Mutating a nanobody against a bacterial MaoC-like protein

The nanobody covers a stretch of strands and an adjoining loop on a bacterial MaoC-like protein. This surface mixes arginines and lysines with uncharged polar residues and a few hydrophobic ones.

Target sequence: MRHYSYESLEPGMKESFQRTVTEEMMELFYRISGDNNPMHMEGGIAKSKGFSGRLVYGMLTASFYSTLVGVYLPGEKCILQELDTSFHKPVYIGDQLLITGTVREKDELFRRVRISAVIRNQRGERVSKAAITVGFYE

Starting nanobody: EVQLVESGGGLVQPGRSLTLSCAASGSISSNDLLGWYRQAPGKQRELVAAITTRFIFYADSVKGRFTISRDNAKNSIYLQMNSLRPEDTALYYCARLGTGPYDEDYWGQGTQVTVSS

Predicted structure:
């Protein structure tokens, strides 16, 4: 758990972590979200649509941005305020995702920090990117 | 702009060790995300290890056998490969990975590691 204060953050600071997408994660996300689209299901339609297997939910992949800001950059002291994300490549069960966030700018008037983030798979391909705004309650 | 040059590859017997080196030319920051990737013939490229100031990652297939390290004074990163197996045979690439939406990735040309008896 990181503990960066607003004052300690500087543009260019980075944090990274890794997550492997598991079948259990897919099941838990289905139970949480209710998203039963056959694109995500065992025995569903992903292969017939040209994918190599069931697709990982885009929002499951995006959930790691919550981990990025809540645990790593800035960590404990922030409140996630805005997330603007896009998805560029399919993610599959077993993919090893590398999540990296970078401090881009600080808004002194509102005590907000803009973070850019990239998620890459084990092949080095960018599967998602985000622009994130975090505020500070201290 | 960054250029990356790998060295240290070769032919070795199973169970032996090699050290790969990657020398960077141009500016790299201590905060840059640096990594080793490998690609075996007929297979897709895969991440082997990555390093930043506060983070080190290893693929499960190499964890406990490989060690990534960085020497900022020499502008270099290393991959110590112990207990090599035939499955480690691949072209190994050093990379500096972009961390913003428009940041460029930089790749070396690779160094061949062949593990066979």
């Amino acid at each position: 758990m990181r503990h960066y204060s607003y004052e300690s953050l500087e543009p260019g600071m980075k944090e990274s972590f890794q997550r492997t997408v598991t079948e259990e994660m897919m099941e838990l996300f289905y139970r949480i979200s209710g998203d039963n689209n056959p694109m995500h299901m065992e025995g569903g339609i992903a292969k017939s649509k040209g994918f190599s297997g069931r697709l990982v939910y885009g929002m499951l992949t995006a959930s790691f941005y919550s981990t990025l800001v809540g645990v790593y950059l800035p960590g404990e002291k922030c409140i996630l305020q805005e997330l603007d994300t896009s998805f560029h490549k399919p993610v599959y069960i077993g993919d090893q995702l590398l999540i990296t966030g970078t401090v881009r700018e600080k808004d002194e008037l509102f005590r907000r920090v803009r973070i850019s983030a990239v998620i890459r798979n084990q092949r080095g391909e960018r599967v998602s990117k985000a622009a994130i705004t975090v505020g500070f309650y201290e | 702009e960054v250029q990356l040059v790998e060295s240290g590859g070769g032919l070795v017997q199973p169970g032996r060790s090699l050290t790969l080196s990657c020398a960077a030319s141009g500016s790299i920051s201590s905060n840059d995300l640096l990594g080793w990737y490998r690609q075996a013939p007929g297979k897709q490229r895969e991440l082997v290890a990555a390093i930043t100031t506060r983070f080190i990652f290893y693929a499960d297939s190499v964890k406990g056998r490989f060690t990534i390290s960085r020497d900022n004074a020499k502008n270099s990163i290393y991959l110590q490969m112990n207990s090599l197996r035939p499955e480690d045979t691949a072209l190994y690439y050093c990379a500096r990975l972009g961390t913003g939406p428009y940041d460029e990735d930089y790749w070396g040309q690779g160094t061949q590691v062949t593990v066979s008896s």

At the outset, binder F55 in CDR2 lies against target S16, F17 and L98, CDR3 reaches target R104, R120 and R126, and the framework meets the target loop at Q122 to G124. All structures and binding outcomes here are computed, not measured. Each candidate is made from the best design so far, the incumbent, and compared with it.

The first candidate's changes, N31->T, R54->S, G100->A and D103->E, seem to do nothing to predicted binding. T31 gains a hydrogen bond to target K14. S54 escapes the like charge of target R2, but loses target Y4 and trades the salt bridge with target E15 for a hydrogen bond. A100 only grazes the surface, and E103 repeats the aspartate's contacts. Gains and losses may cancel.

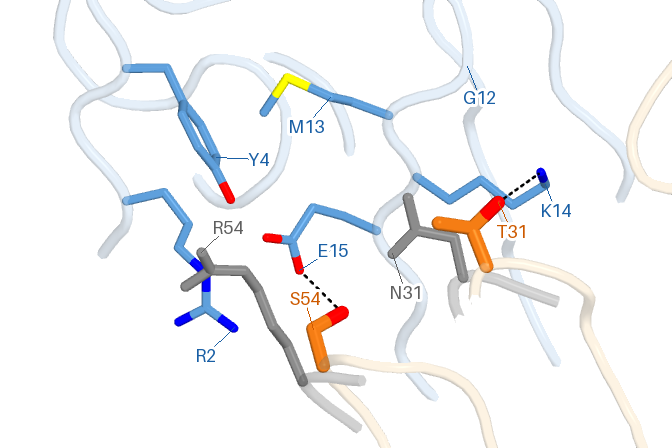
R54->S and N31->T near target R2, K14 and E15, with old side chains gray, new ones orange and target residues blue. These views use one predicted model apiece and draw its polar contacts as dashes; the discussion ignores those that don't recur across predictions.

Relative to the incumbent, F55->Y, F57->Y, D103->G and D105->L are predicted to strongly disfavor complex formation. The nanobody cannot be placed reliably, so its new contacts are unknown. Removing the aspartates that paired with target R104, R120 and R126 is a plausible cause, though new hydroxyls near target F17 and Q18 could contribute.

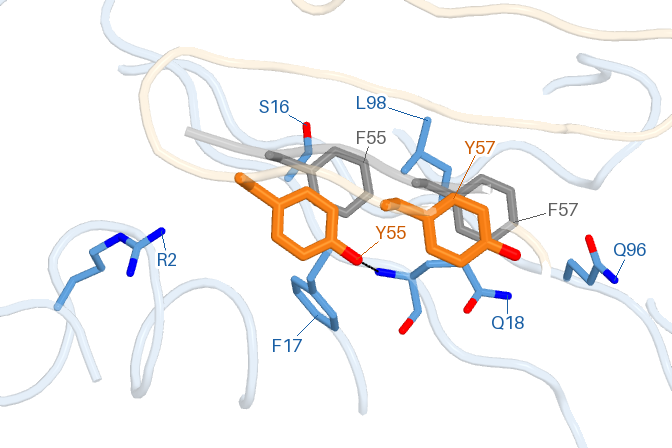
F55->Y and F57->Y with target F17, Q18 and L98.

Given R54->K and D105->L, the candidate is expected to fall short of the incumbent. K54 keeps the arginine's bonds to target Y4 and E15. L105, being uncharged, cannot replace the salt bridges to target R120 and R126, and binder R45 and D103 also lose bonds. The missing carboxylate is the likelier cause.

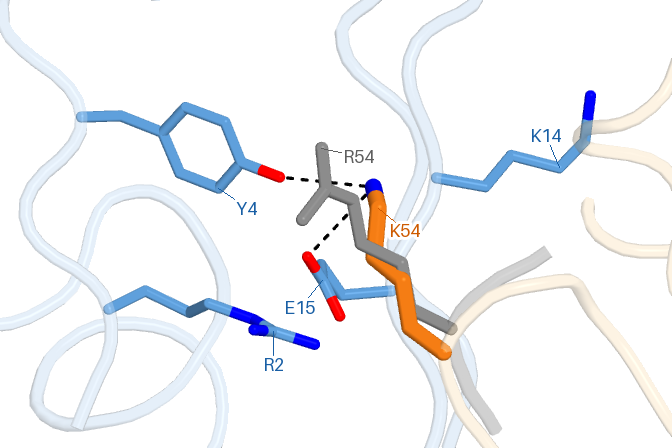
R54->K with target R2, Y4 and E15.

The predicted effect of N31->T, F55->I, F57->M and G100->E on binding is about neutral. I55 keeps the phenylalanine's partners, and M57 reaches beyond target Q18 to Q96 and L98. Where glycine made little contact, E100 forms salt bridges with target K14 and R104, but binder D103 lets go of that arginine, possibly offsetting the gain.

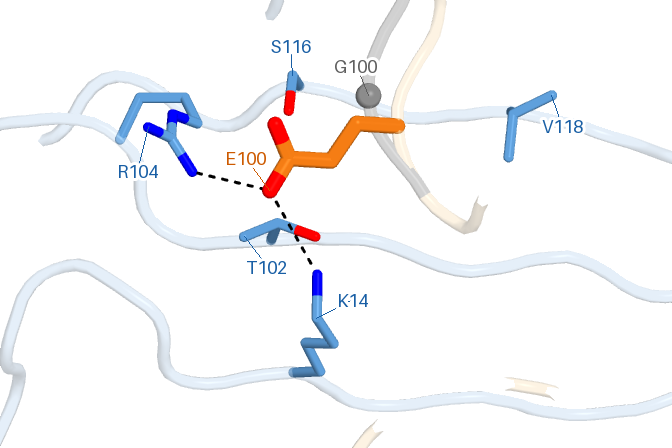
G100->E with target K14, T102 and R104.

As a result of R54->M and T99->S, predicted affinity drops sharply, and no dependable complex emerges. Methionine cannot form the old salt bridge with target E15, and serine lacks the methyl group of a threonine that sat against target K14 and T100. Either loss could matter.

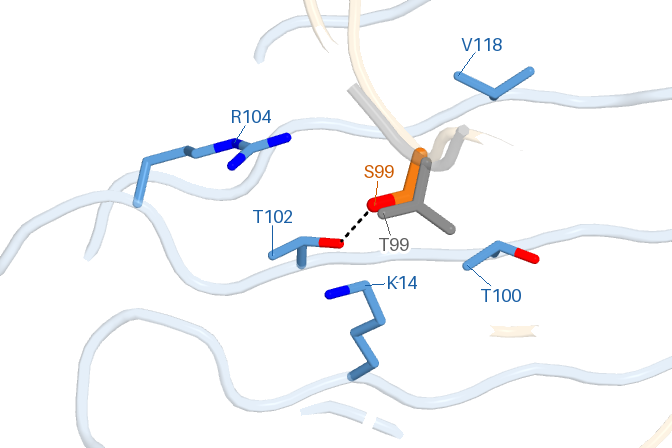
T99->S with target K14, T100 and T102.

The L33->V and D103->N changes seem to hurt predicted binding badly, leaving the nanobody's position uncertain. The shorter valine may not reach target L98 as leucine did, and asparagine lacks the charge that paired with target R104. This candidate cannot separate the two effects.

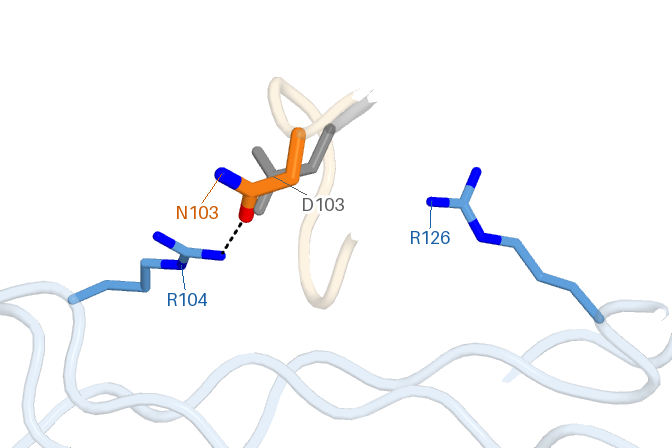
D103->N with target R104 and R126.

Compared with the incumbent, N31->Y, G98->Y, G100->D and Y102->D seem to disfavor the modelled complex. Y31 covers target G12, M13 and K14, which asparagine only brushed, and Y98 keeps its backbone bond to target R120. D100 meets target R104 without a salt bridge while binder D103 loses its own, and D102 makes no lasting contact. Adding acids that find no charge partner may be the cost.

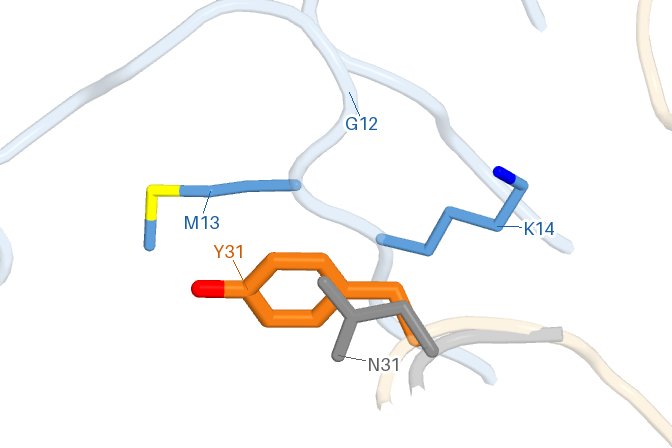
N31->Y with target G12, M13 and K14.

Given R54->S and F57->W, the candidate is expected to surpass the incumbent. S54 again hydrogen-bonds to target E15 and removes a positive charge beside target R2. Phenylalanine simply rested on target Q18, whereas tryptophan, with its larger ring and NH donor, also hydrogen-bonds to it and reaches target Q96. These gains apparently outweigh the loss of binder D103's salt bridge to target R104. Both mutations are carried forward.

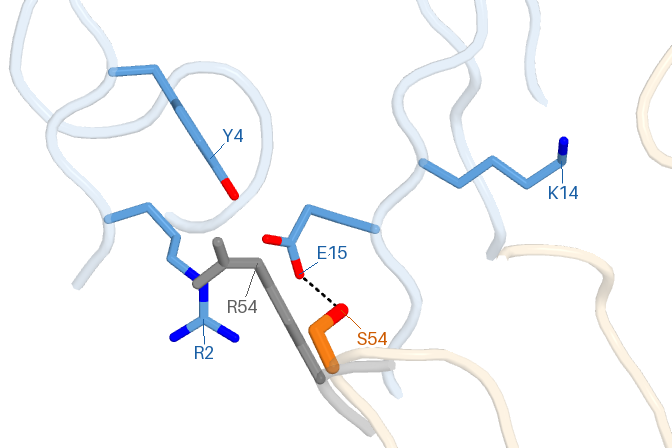
R54->S with target R2, Y4 and E15.

The computed effect of T52->L and D103->N, judged against the new incumbent, is roughly neutral. Threonine hardly reached target S16, while L52 lies against target K14 and E15, but binder W57 loses its hydrogen bond to target Q18. N103 keeps the backbone bond to target R126, so its charge looks dispensable here. Neither mutation is kept from this candidate.

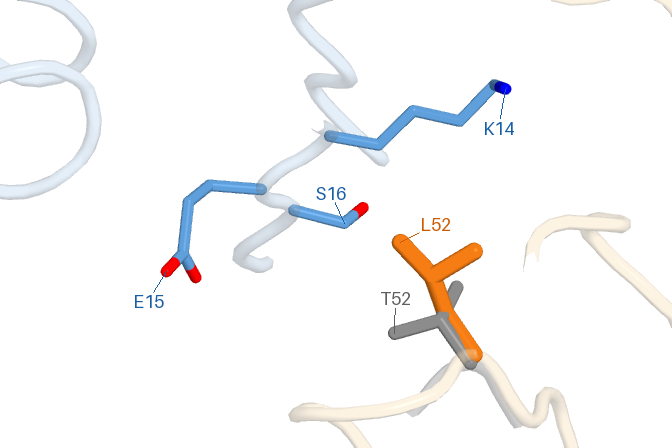
T52->L with target K14, E15 and S16.

With N31->T, F55->I, W57->M and L97->I, predicted affinity falls steeply. T31 loses the hydrogen bond to target G12, I55 holds target F17 but not S16 or L98, and M57 gives up target Q96 and the hydrogen bond to target Q18. I97 still meets target R120. Losing the aromatic rings may be responsible, although T31, I55 and M57 all appeared in an earlier neutral candidate, so context seems to matter.

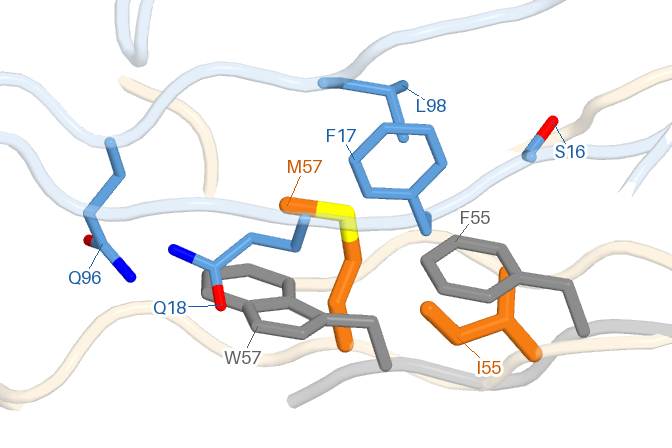
F55->I and W57->M with target F17, Q18, Q96 and L98.

The G98->M and G100->K changes seem to hurt greatly, with no trustworthy complex predicted. The glycines bonded through their backbones to target R120 and R126, respectively. Lysine would bring a positive charge close to target R104, making repulsion a reasonable guess. Methionine could add crowding, though the earlier Y98 kept its backbone bond despite its bulk.

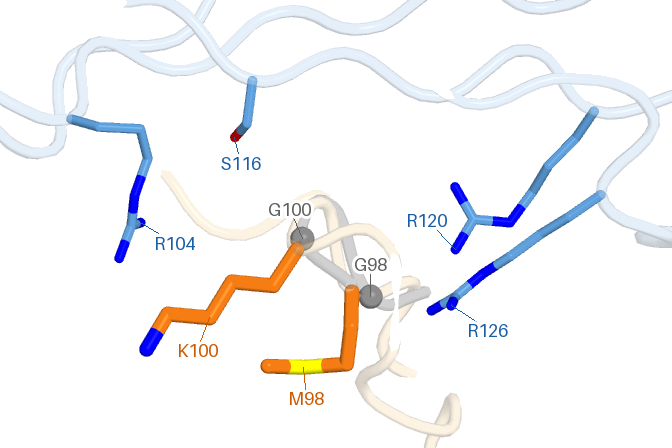
G100->K and G98->M with target R104, R120 and R126.

Relative to the incumbent, T52->L and G100->E are predicted to favor complex formation. L52 again lies along target K14 and E15. E100 retains glycine's backbone bond to target R126, settles against target T102 and forms a salt bridge with target R104, which had been left without an acidic partner. Binder T99 shifts its hydrogen bond from target T102 to K14, and binder S54 releases target E15. Since L52 was earlier part of a neutral pair, glutamate is the likelier contributor, though it is not tested alone. Both mutations join the incumbent.

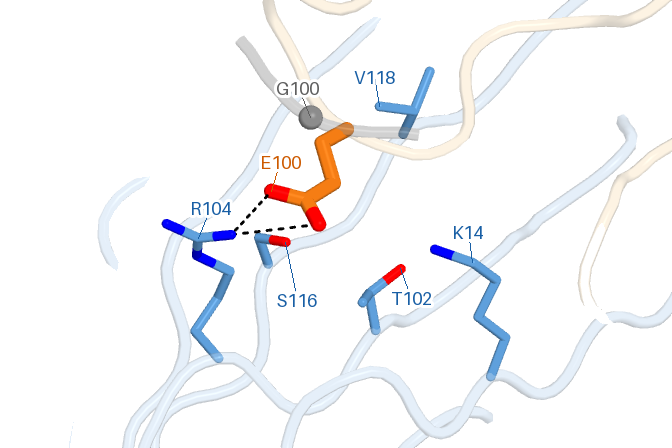
G100->E with target T102, R104 and S116.

Given N31->T and P101->A, the candidate is expected to bind less well than the incumbent. T31 hydrogen-bonds to target K14 instead of G12. A101 gains a backbone bond to target R126 as binder E100 loses one, and it gives up proline's contact with target V118. The proline ring may supply both hydrophobic contact and loop stiffness.

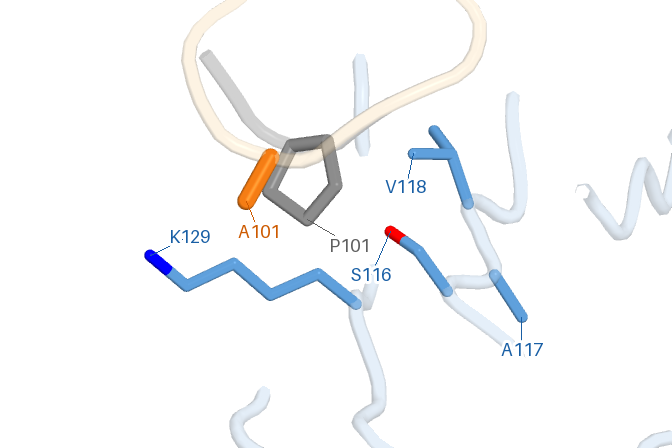
P101->A with target V118 and K129.

The predicted effect of L34->M, T53->S, Y102->D and D103->N is an improvement. Binder positions 34 and 53 have no stable target contact before or after. D102 gives up tyrosine's hydrogen bond to target K129 and only skims target R126, while N103 keeps its backbone bond to that arginine. The contacts do not explain the gain. All four mutations are carried forward.

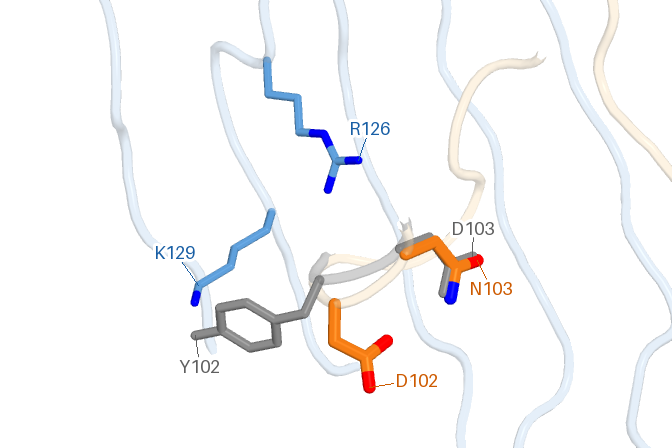
D103->N and Y102->D with target R126 and K129.

As a result of N31->T, L52->I, F55->I and E100->A, modelled affinity decreases greatly. A100 forfeits the salt bridge with target R104 and the close fit against target T102 and S116. I52 moves from target K14 and E15 to S16, I55 leaves target F17 and L98, and T31 loses target G12. Binder W57 also sheds its hydrogen bond to target Q18, so the damage probably spans several loops.

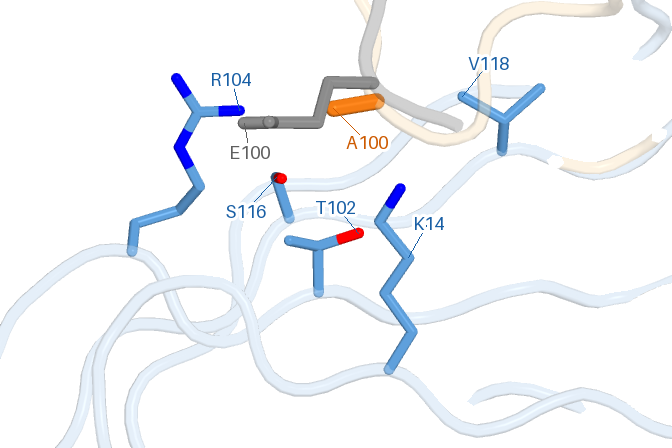
E100->A with target T102, R104 and S116.

The N31->Y and P101->R changes seem to hurt predicted binding severely. Y31 rests on target G12 and M13, exchanging the hydrogen bond to the former for a backbone bond to target K14. R101 keeps its backbone bond to target R126 but loses proline's fit against target V118 and K129, and its charge probably suits this basic patch poorly. Farther away, binder L33 parts from target L98.

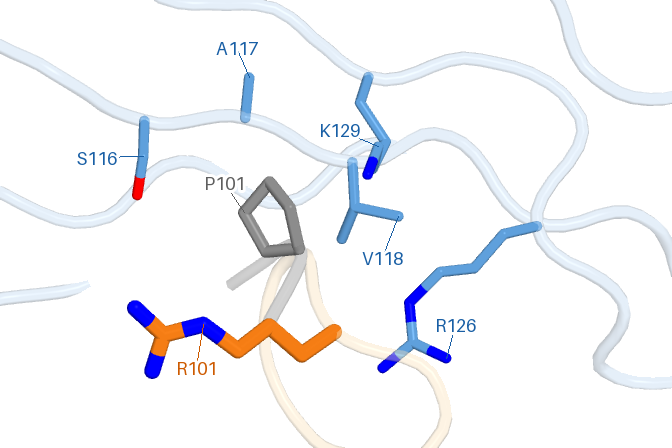
P101->R with target V118, R126 and K129.

Against the incumbent, L52->I and P101->A seem to disfavor the predicted complex. I52, branched closer to the backbone than leucine, keeps target K14 but loses E15. A101 holds the backbone bond to target R126 while losing target V118 and K129. Both mutations thin the packing, and either could account for the decline.

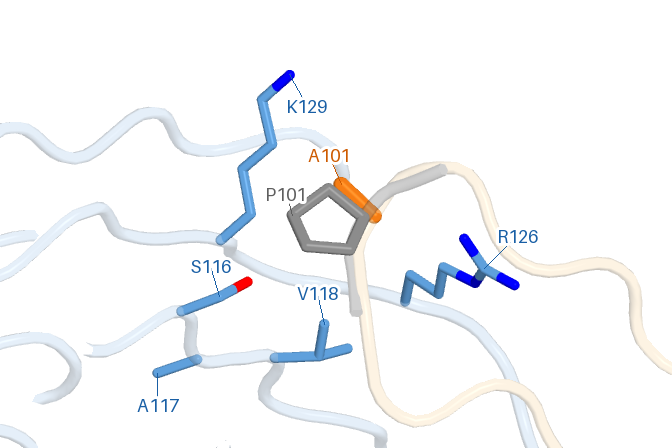
P101->A with target V118, R126 and K129.

The best design overall carries L34->M, T52->L, T53->S, R54->S, F57->W, G100->E, Y102->D and D103->N. It is predicted to bind far better than the starting nanobody, and its interface is modelled with confidence.

Final nanobody: EVQLVESGGGLVQPGRSLTLSCAASGSISSNDLMGWYRQAPGKQRELVAAILSSFIWYADSVKGRFTISRDNAKNSIYLQMNSLRPEDTALYYCARLGTEPDNEDYWGQGTQVTVSS

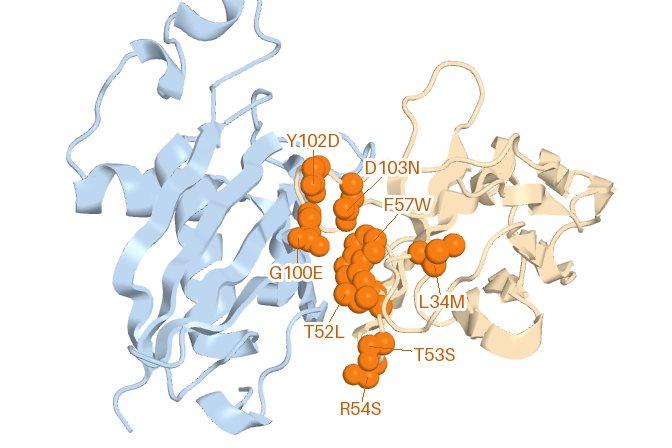
The whole final complex, with the target pale blue, the binder pale orange and side chains that differ from the start as orange spheres.

The predictions favor a binder that meets this target's arginines with well-placed acids: glutamate at binder position 100 for target R104, and aspartate at 105 for target R120 and R126. Nearby, they favor threonine at 99 against target K14 and T100, and proline at 101 against target V118 and K129. Binder positions 98 and 103 bond through their backbones, and 103 needs no charge in the final setting. In CDR2, the preferred side chains are large and hydrophobic: leucine at 52 along target K14 and E15, phenylalanine at 55 over target F17 and L98, and tryptophan at 57 on target Q18 and Q96, with a small serine at 54. Binder N31, L33 and L97 complete the loop contacts, while framework Y37, Q44, R45 and L47, never mutated here, hold the target loop.

The predictions argue against positive charge at binder positions 100 and 101, against removing the acid at 105, and against trimming E100, P101 or the CDR2 aromatics in the improved designs. Because every candidate combines mutations, these preferences for single positions remain inferences.